# Antibody Fv variants against a thioesterase domain-containing protein

The target was a thioesterase domain-containing protein from Rhodobacterales: MKDTAPTPPDDSWHPVEDGGFIHHVGPIWYRETEGHPQRIGFRAADHHRNLNGVVQGGMLMTLADRGLGRIARRCHGGNPVATVNFSYDFLGAARIGRFVEVRPRIVRETGSLIWMVGEILADGELIGRAHGIWKKLKRKPET

The starting Fv, numbered sequentially along each chain, was: VH: QVQLVQSGAEVKKPGSSVKVSCKASGGSIKYSTMHWVRQAPGQGLEWIGRIRFSSGSTNYNQKFKGRATITADKSTSTAYMELSSLRSEDTAVYYCARSVFRGDIETYYWGQGTLVTVSS VL: QIQLTQSPSSLSASVGDRVTITCSASSSVYDLYWYQQKPGKAPKAWIYYTYYLYSGVPSRFSGSGSGTDYTLTISSLQPEDFATYYCQQHVPYGTTFGGGTKVEIK

The two are predicted to dock like this:
């Protein structure tokens, strides 16, 4: 195990304050990009390993769900959204030490639904493909 | 909640330096980026640079490279901006602005501003 | 770096008027922000992600646009709305502000 803390590839990545499940499996970072949606990622570390010594498939799905869902939530002004459908195709393994990122794209948005797709890359190598549908939920009551 | 308090106004001579401080409170500083922005009298907002508290990494507007130095002290949640080789056109209000992500929303919080006057 | 051009630089309007100001980017941006600034005060966050109002911002304000062309609209101008409005974009390596649009009482 490396003695150094996991780090993003460069200073264009900002750490994400997140709670609950993401806090336990993180840390994760986000990156703003010119003209397209923000991306999120994580440094594959020992705590992400499966029994074969590569990143657990569930962690890859978790990152993709969070990354596509983040953009869906932004389409709803940061208000709650719910996952209606999520699918993930595993195209390759992510080795420990690599930086895994999600590159989301909005396919279609209506008044109530958001269709998302995304590519998952490890150090620029395509390792997964995801798609899903999110439903816009009502805003929380003003307090 | 999130608050930014800047150091007081300064009067400086041309050729000298100024160092403005910005102390942050509220929220976790780890997830913050501190920006420095100035506004000359009657003019618009001009970005100087920023520092990420998580890494200490900086980026600067090309106009200010070589003259501006942005630093931070995580233990006191304070960022600093030092501008050297001051000229009269550096007279401005200097703002710090903290960007914080909470629940996927990026929110900017501004300090009260620090007037720096450069005169002979 | 992306340049933001606001138009007009200033305007005069009466209470109750509909006011529209524009922000044009030199290349496509994804997120655009708006700030309100009154004299002697720091800018206040006003609109985020092109369309959405920060908490406490009156519903008479709205934002629109995509790509390079963005608009802030005030549907019925109120006395407290006389201020300077700035658009902003930011990318991983920096941020840019528009030149500002001063809204004055006629």
């Amino acid at each position: 195990m490396k003695d150094t803390a996991p780090t993003p590839p460069d200073d264009s990545w900002h750490p994400v304050e997140d709670g609950g499940f993401i806090h336990h499996v993180g840390p994760i970072w986000y990156r703003e990009t010119e003209g397209h949606p923000q991306r999120i990622g994580f440094r594959a570390a020992d705590h992400h390993r499966n029994l074969n010594g590569v990143v657990q498939g569930g962690m890859l799905m978790t990152l993709a769900d969070r990354g596509l869902g983040r953009i869906a939530r932004r389409c709803h002004g940061g208000n709650p959204v719910a996952t209606v459908n999520f699918s993930y195709d595993f195209l390759g393994a992510a080795r420990i030490g690599r930086f895994v990122e999600v590159r989301p794209r909005i396919v279609r948005e209506t008044g109530s639904l958001i269709w998302m797709v995304g590519e998952i890359l490890a150090d620029g190598e395509l390792i997964g493909r995801a798609h899903g549908i999110w439903k816009k939920l009502k805003r929380k009551p003003e307090t | 909640q999130v608050q930014l308090v800047q150091s007081g106004a300064e009067v400086k001579k041309p050729g000298s330096s100024v160092k403005v401080s910005c102390k942050a409170s509220g929220g976790s500083i780890k997830y913050s980026t501190m920006h420095w922005v100035r506004q000359a009298p009657g003019q618009g907002l001009e970005w100087i640079g920023r520092i990420r508290f998580s890494s200490g990494s900086t980026n600067y507007n090309q106009k200010f490279k070589g003259r501006a130095t942005i630093t931070a002290d995580k233990s006191t949640s304070t960022a600093y901006m030092e501008l050297s080789s001051l000229r009269s056109e550096d007279t401005a209000v200097y703002y710090c602005a903290r960007s914080v992500f909470r629940g996927d929303i990026e929110t900017y919080y501004w300090g009260q501003g620090t007037l720096v006057t450069v005169s002979s | 770096q992306i340049q933001l051009t606001q138009s007009p630089s200033s305007l005069s309007a009466s209470v109750g008027d509909r006011v529209t100001i524009t922000c044009s980017a030199s290349s496509s941006v994804y997120d655009l922000y708006w700030y309100q600034q009154k004299p002697g005060k720091a800018p206040k966050a006003w609109i985020y992600y092109t369309y959405y109002l920060y908490s406490g911002v009156p519903s008479r304000f709205s934002g629109s646009g995509s790509g390079t062309d963005y608009t802030l609209t005030i549907s019925s101008l109120q006395p407290e709305d006389f201020a300077t409005y700035y658009c902003q974009q930011h990318v991983p390596y920096g941020t840019t502000f528009g030149g500002g649009t001063k809204v004055e009482i006629k």

All structures and binding effects described here were computed rather than measured.

## Trial 1: VL Y52S

With Y52S in CDR-L2, the design ranked far lower than the start, which remained the running best. The tyrosine had hydrogen-bonded to the backbone of target C75 and rested against H76 and G77. The serine variant could not be placed reliably, so the loss of that support was only a possible explanation.

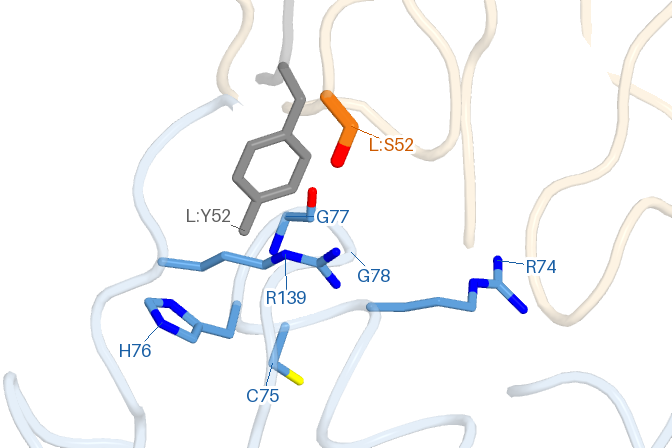
VL Y52S near target C75, H76 and G77, with the old side chain in gray, the new one in orange and target residues in blue. The close-ups each come from a single predicted structure, whose polar contacts are dashed; the text follows the consensus of the predictions, so the two can differ.

## Trial 2: VL Y51K

The CDR-L2 variant Y51K was predicted to bind much more tightly and became the running best. The tyrosine had no consistent partner, and the lysine merely grazed target E109. Elsewhere, VH R52 gained a hydrogen bond to target H14, and VL S28 a backbone bond to target G35, while some packing was lost. Charge complementarity may have helped, but so light a contact hardly explained the size of the gain.

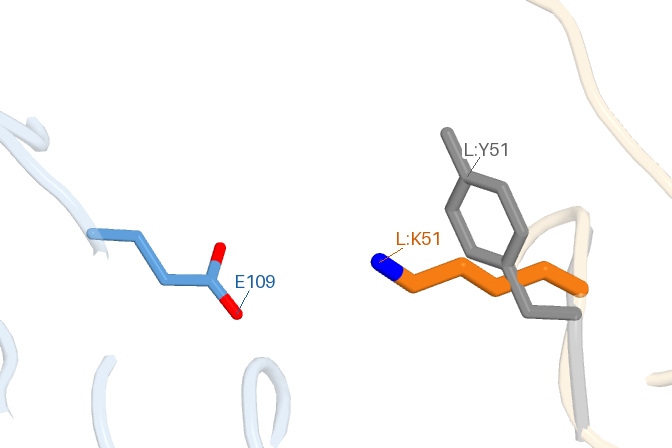
VL Y51K beside target E109.

## Trial 3: VH S54Y

S54Y in CDR-H2 left the ranking essentially unchanged and was not kept. Whereas serine had only brushed target P15, the aromatic ring lay against both P15 and W29. VH F101 exchanged target Y30 for H14 and V16, and VH R52 lost its bond to H14, so gains and losses may have cancelled.

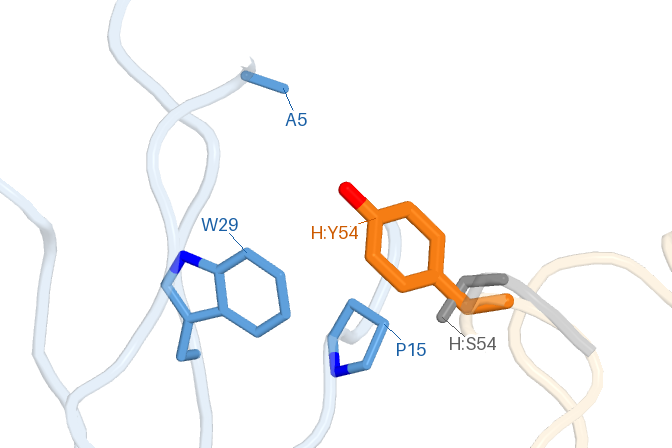
VH S54Y with target A5, P15 and W29.

## Trial 4: VL V91N/P92D

The modelled interface deteriorated with V91N/P92D in CDR-L3, and the pair was dropped. VL N91 kept little of the valine's contact with target E34. VL D92 met target S12 and formed a salt bridge with R31, replacing the proline's packing against R31 and E32. The backbone bond between VL S28 and target G35 also disappeared. This trial could not apportion the loss between the replacements.

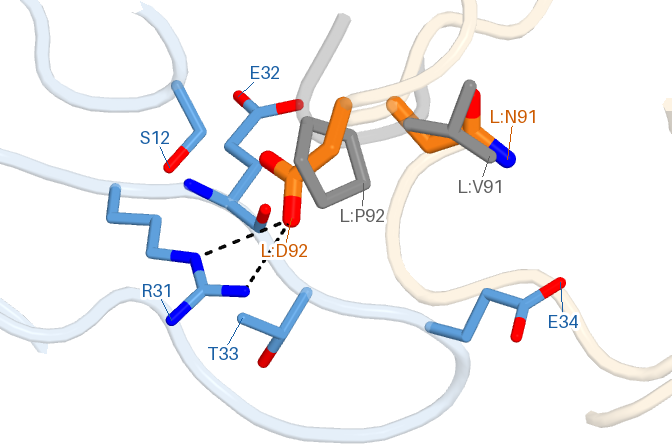
VL V91N/P92D with target S12, R31, E32 and E34.

## Trial 5: VH Y31R/G103S

Combining Y31R in CDR-H1 with G103S in CDR-H3 lowered the ranking. Arginine retained the tyrosine's contacts with target P15 and E17 but lost V16. Serine skimmed target R73 and G78, where glycine had made no regular contact. VH D104 also came near target D18, so repulsion between carboxylates may have contributed, although neither replacement was isolated.

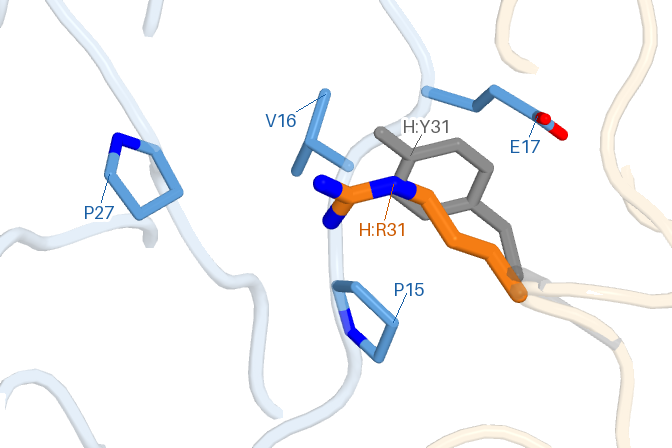
VH Y31R with target P15, V16 and E17.

## Trial 6: VL P92E

P92E in CDR-L3 was predicted to bind far more weakly than the running best. Like aspartate, glutamate contacted target S12 and paired with R31, while packing against target E32 and the VL S28 backbone bond were lost. The salt bridge apparently could not compensate for proline's fit or its restraint of the loop.

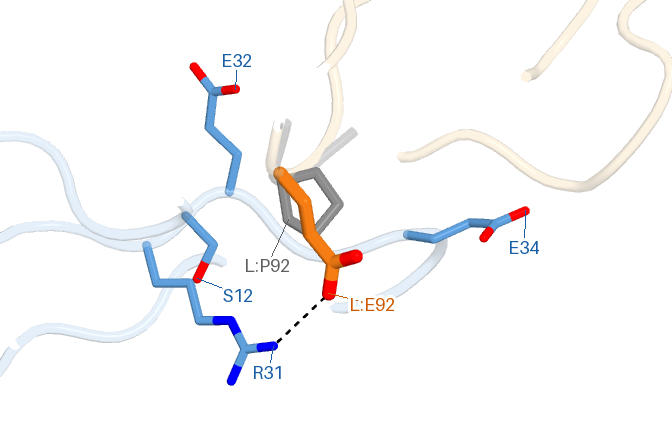
VL P92E with target S12, R31 and E32.

## Trial 7: VL V29T

V29T in CDR-L1 made no appreciable difference to the ranking, and the running best stood. Valine and threonine, similar in size and branching, both made only glancing contact with target G35. The added hydroxyl found no target partner.

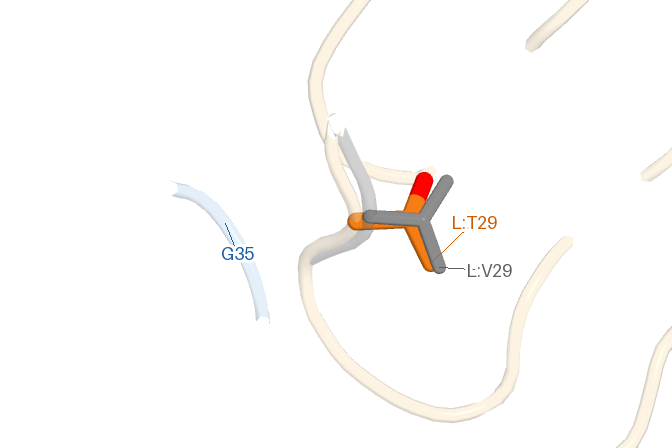
VL V29T beside target G35.

## Trial 8: VH S54Y/VL Y52T

The modelled interface improved with S54Y in CDR-H2 and Y52T in CDR-L2, and both joined VL Y51K in the running best. VH Y54 lay against target W29. VL T52 hydrogen-bonded to the backbone of target G77 rather than C75, and its packing moved from H76 and G77 to G77 and G78. The Fv shifted, bringing VH F101 against target H14 and V16, while VL S28 and Y48 lost hydrogen bonds.

S54Y alone had been neutral, which suggested that Y52T contributed, either directly or in combination. Threonine's extra methyl group may have offered packing that serine lacked, though serine had been tried without VL K51 or VH Y54.

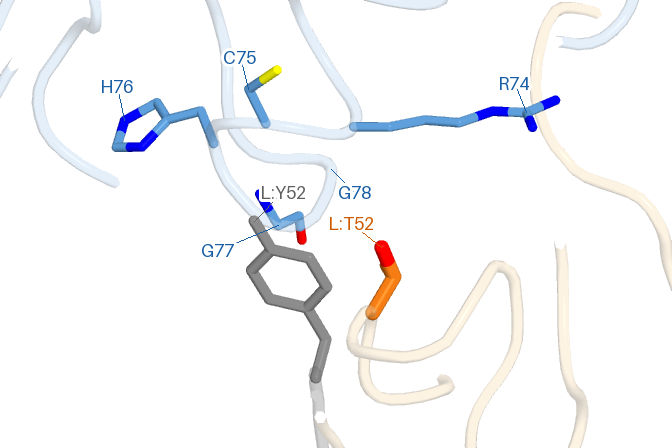
VL Y52T with target C75, H76, G77 and G78.

## Trial 9: VL V91N

On its own, V91N in CDR-L3 ranked higher and was carried forward. Valine had lightly touched target E32, T33 and E34, and asparagine just reached E32 and T33. Neighbouring VL H90 gained a hydrogen bond to target E32, suggesting an indirect benefit through the loop. However, VH D104 and VL Y49 lost polar interactions, so the contacts explained the result only partly.

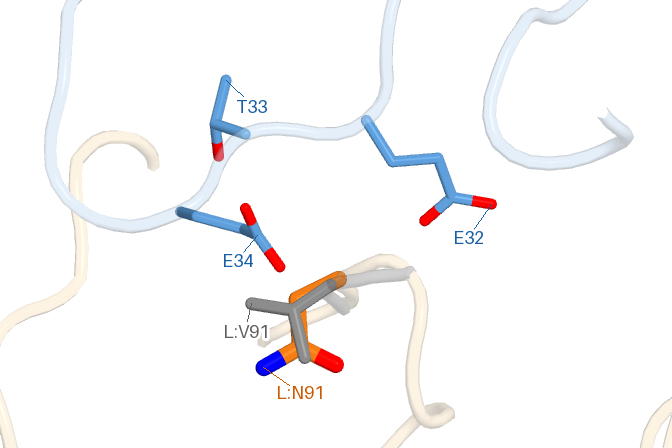
VL V91N with target E32, T33 and E34.

## Trial 10: VH S99G/VL Y93V

Much weaker binding was predicted for S99G in CDR-H3 together with Y93V in CDR-L3. Their faint contacts, with target H14 and E34 respectively, vanished. More tellingly, target E17 lost its backbone hydrogen bonds to VH F101 and G103 and its salt bridge to VH R102. Glycine may have loosened CDR-H3, or the smaller valine may have withdrawn structural support.

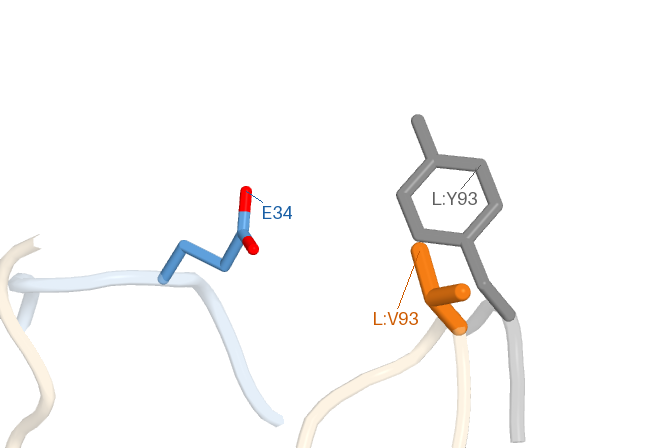
VL Y93V beside target E34.

## Trial 11: VH R102K/VL P92D

R102K in CDR-H3 with P92D in CDR-L3 ranked far below the running best. The arginine had lain along target E17 in a salt bridge, and the proline had nestled against target S12, E32 and E34. No dependable binding geometry emerged, leaving the lysine's own effect unknown.

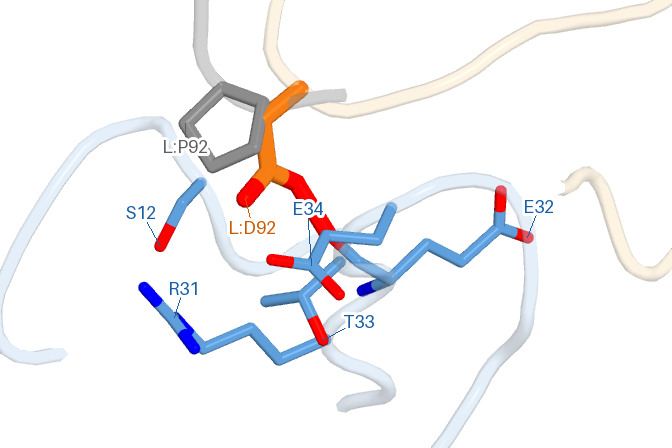
VL P92D, one replacement of the pair, with target S12, R31, E32 and E34.

## Trial 12: VL P92D

P92D alone in CDR-L3 also ranked far lower. Again the complex could not be modelled with confidence, so this replacement sufficed for a large loss without VH R102K. Removing the rigid ring and placing a carboxylate near target E32 and E34 were plausible causes, consistent with every acidic variant tried here.

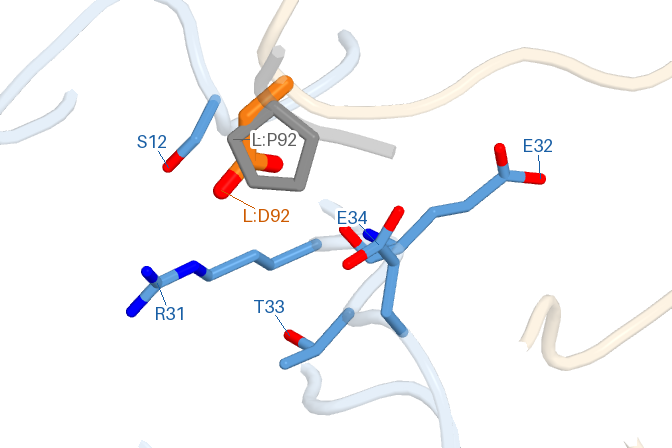
VL P92D with target S12 and the stretch from R31 to E34.

## Trial 13: VH G103N/VL Y30F

With G103N in CDR-H3 and Y30F in CDR-L1, the design was predicted to bind more weakly. VH N103 kept the backbone bond to target E17 and added a bond to the G19 backbone, but lost glycine's bonds to target Y30 and R66. VL F30 stayed against target G35, H36 and P37, trading T33 for I71 and I106. VH T33 and VL Y49 also lost hydrogen bonds. The added nonpolar contact apparently did not repay these losses, for which either replacement could have been responsible.

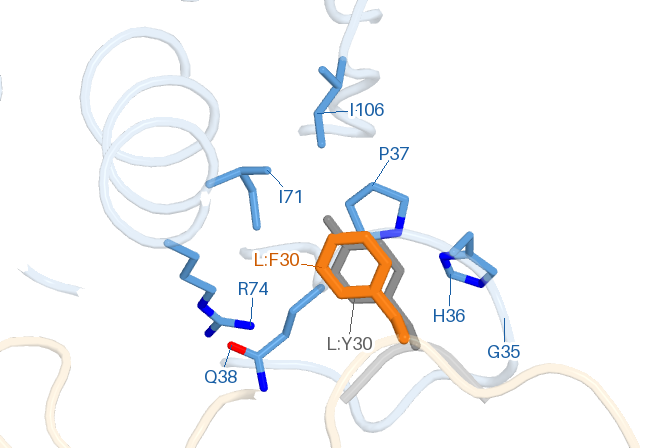
VL Y30F with target G35, H36, P37, I71 and I106.

## Trial 14: VH Y54W/VL Y30L

The modelled interface deteriorated sharply with Y54W in CDR-H2 and Y30L in CDR-L1. Tryptophan kept target P15 and W29 and reached H14, but lost P8 and the tyrosine's hydrogen bond to the W13 backbone. Leucine gave up target T33 and P37 while gaining Q38. In addition, VH G103 lost its bond to target E17, and VH E106 approached the like-charged target E32. One or both tyrosines probably helped to seat the Fv.

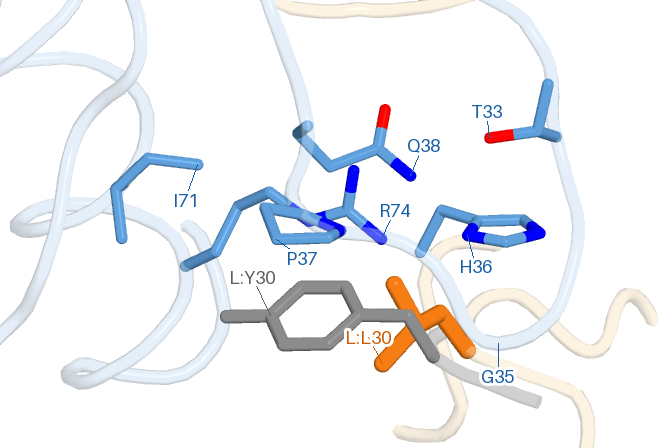
VL Y30L with target T33, G35, H36, P37 and Q38.

## Trial 15: VH Y31Q

Y31Q in CDR-H1 ranked about level with the running best and was not adopted. Glutamine preserved contact with target P15 and exchanged M1 for E17, which VH V100 now also touched. An aromatic ring therefore seemed dispensable here.

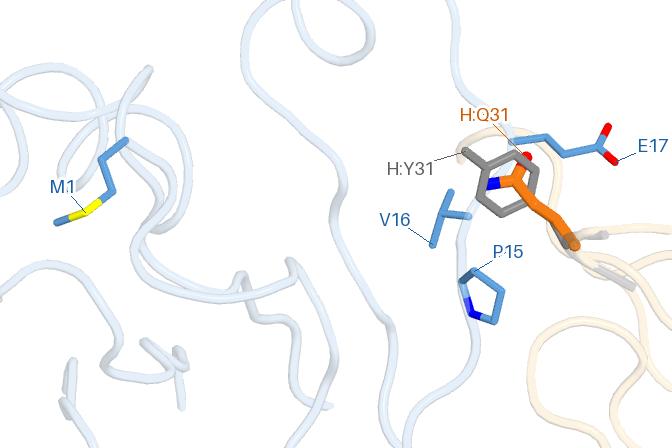
VH Y31Q with target M1, P15 and E17.

## The best design and what the target favored

The overall best came from trial 9 and carried VH S54Y and VL Y51K/Y52T/V91N. It ranked far higher than the start, and its interface was predicted with confidence.

Its sequence was: VH: QVQLVQSGAEVKKPGSSVKVSCKASGGSIKYSTMHWVRQAPGQGLEWIGRIRFYSGSTNYNQKFKGRATITADKSTSTAYMELSSLRSEDTAVYYCARSVFRGDIETYYWGQGTLVTVSS VL: QIQLTQSPSSLSASVGDRVTITCSASSSVYDLYWYQQKPGKAPKAWIYYTKTLYSGVPSRFSGSGSGTDYTLTISSLQPEDFATYYCQQHNPYGTTFGGGTKVEIK

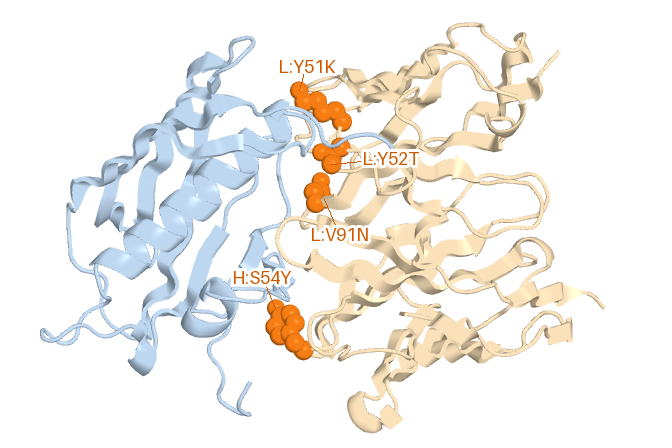
The whole final complex, with the target in pale blue, the binder in pale orange and side chains differing from the start as orange spheres.

The predictions favored complementary charges at specific sites: acidic VH D104 against target R70 and R73, acidic VL D31 against target R74, and basic VH R50, R52 and R102 against target D11, E32 and E17, respectively. In CDR-H3, aromatic VH F101 and small G103 also supplied backbone bonds to target E17.

Around these, the preferred design placed tyrosines at VH 54, against target P15 and W29, and at VL 30, against the target loop from T33 to P37. Lysine at VL 51 and threonine at VL 52 bonded to the backbone of target C75 and G77. Asparagine at VL 91 and proline at VL 92 suited CDR-L3, while VL 29 tolerated threonine and VH 31 glutamine.

The predictions disfavored acidic residues at VL 92, even when a salt bridge formed, and serine at VL 52 in the starting background. They also disfavored paired replacements that disturbed CDR-H3's backbone hydrogen bonds to the target.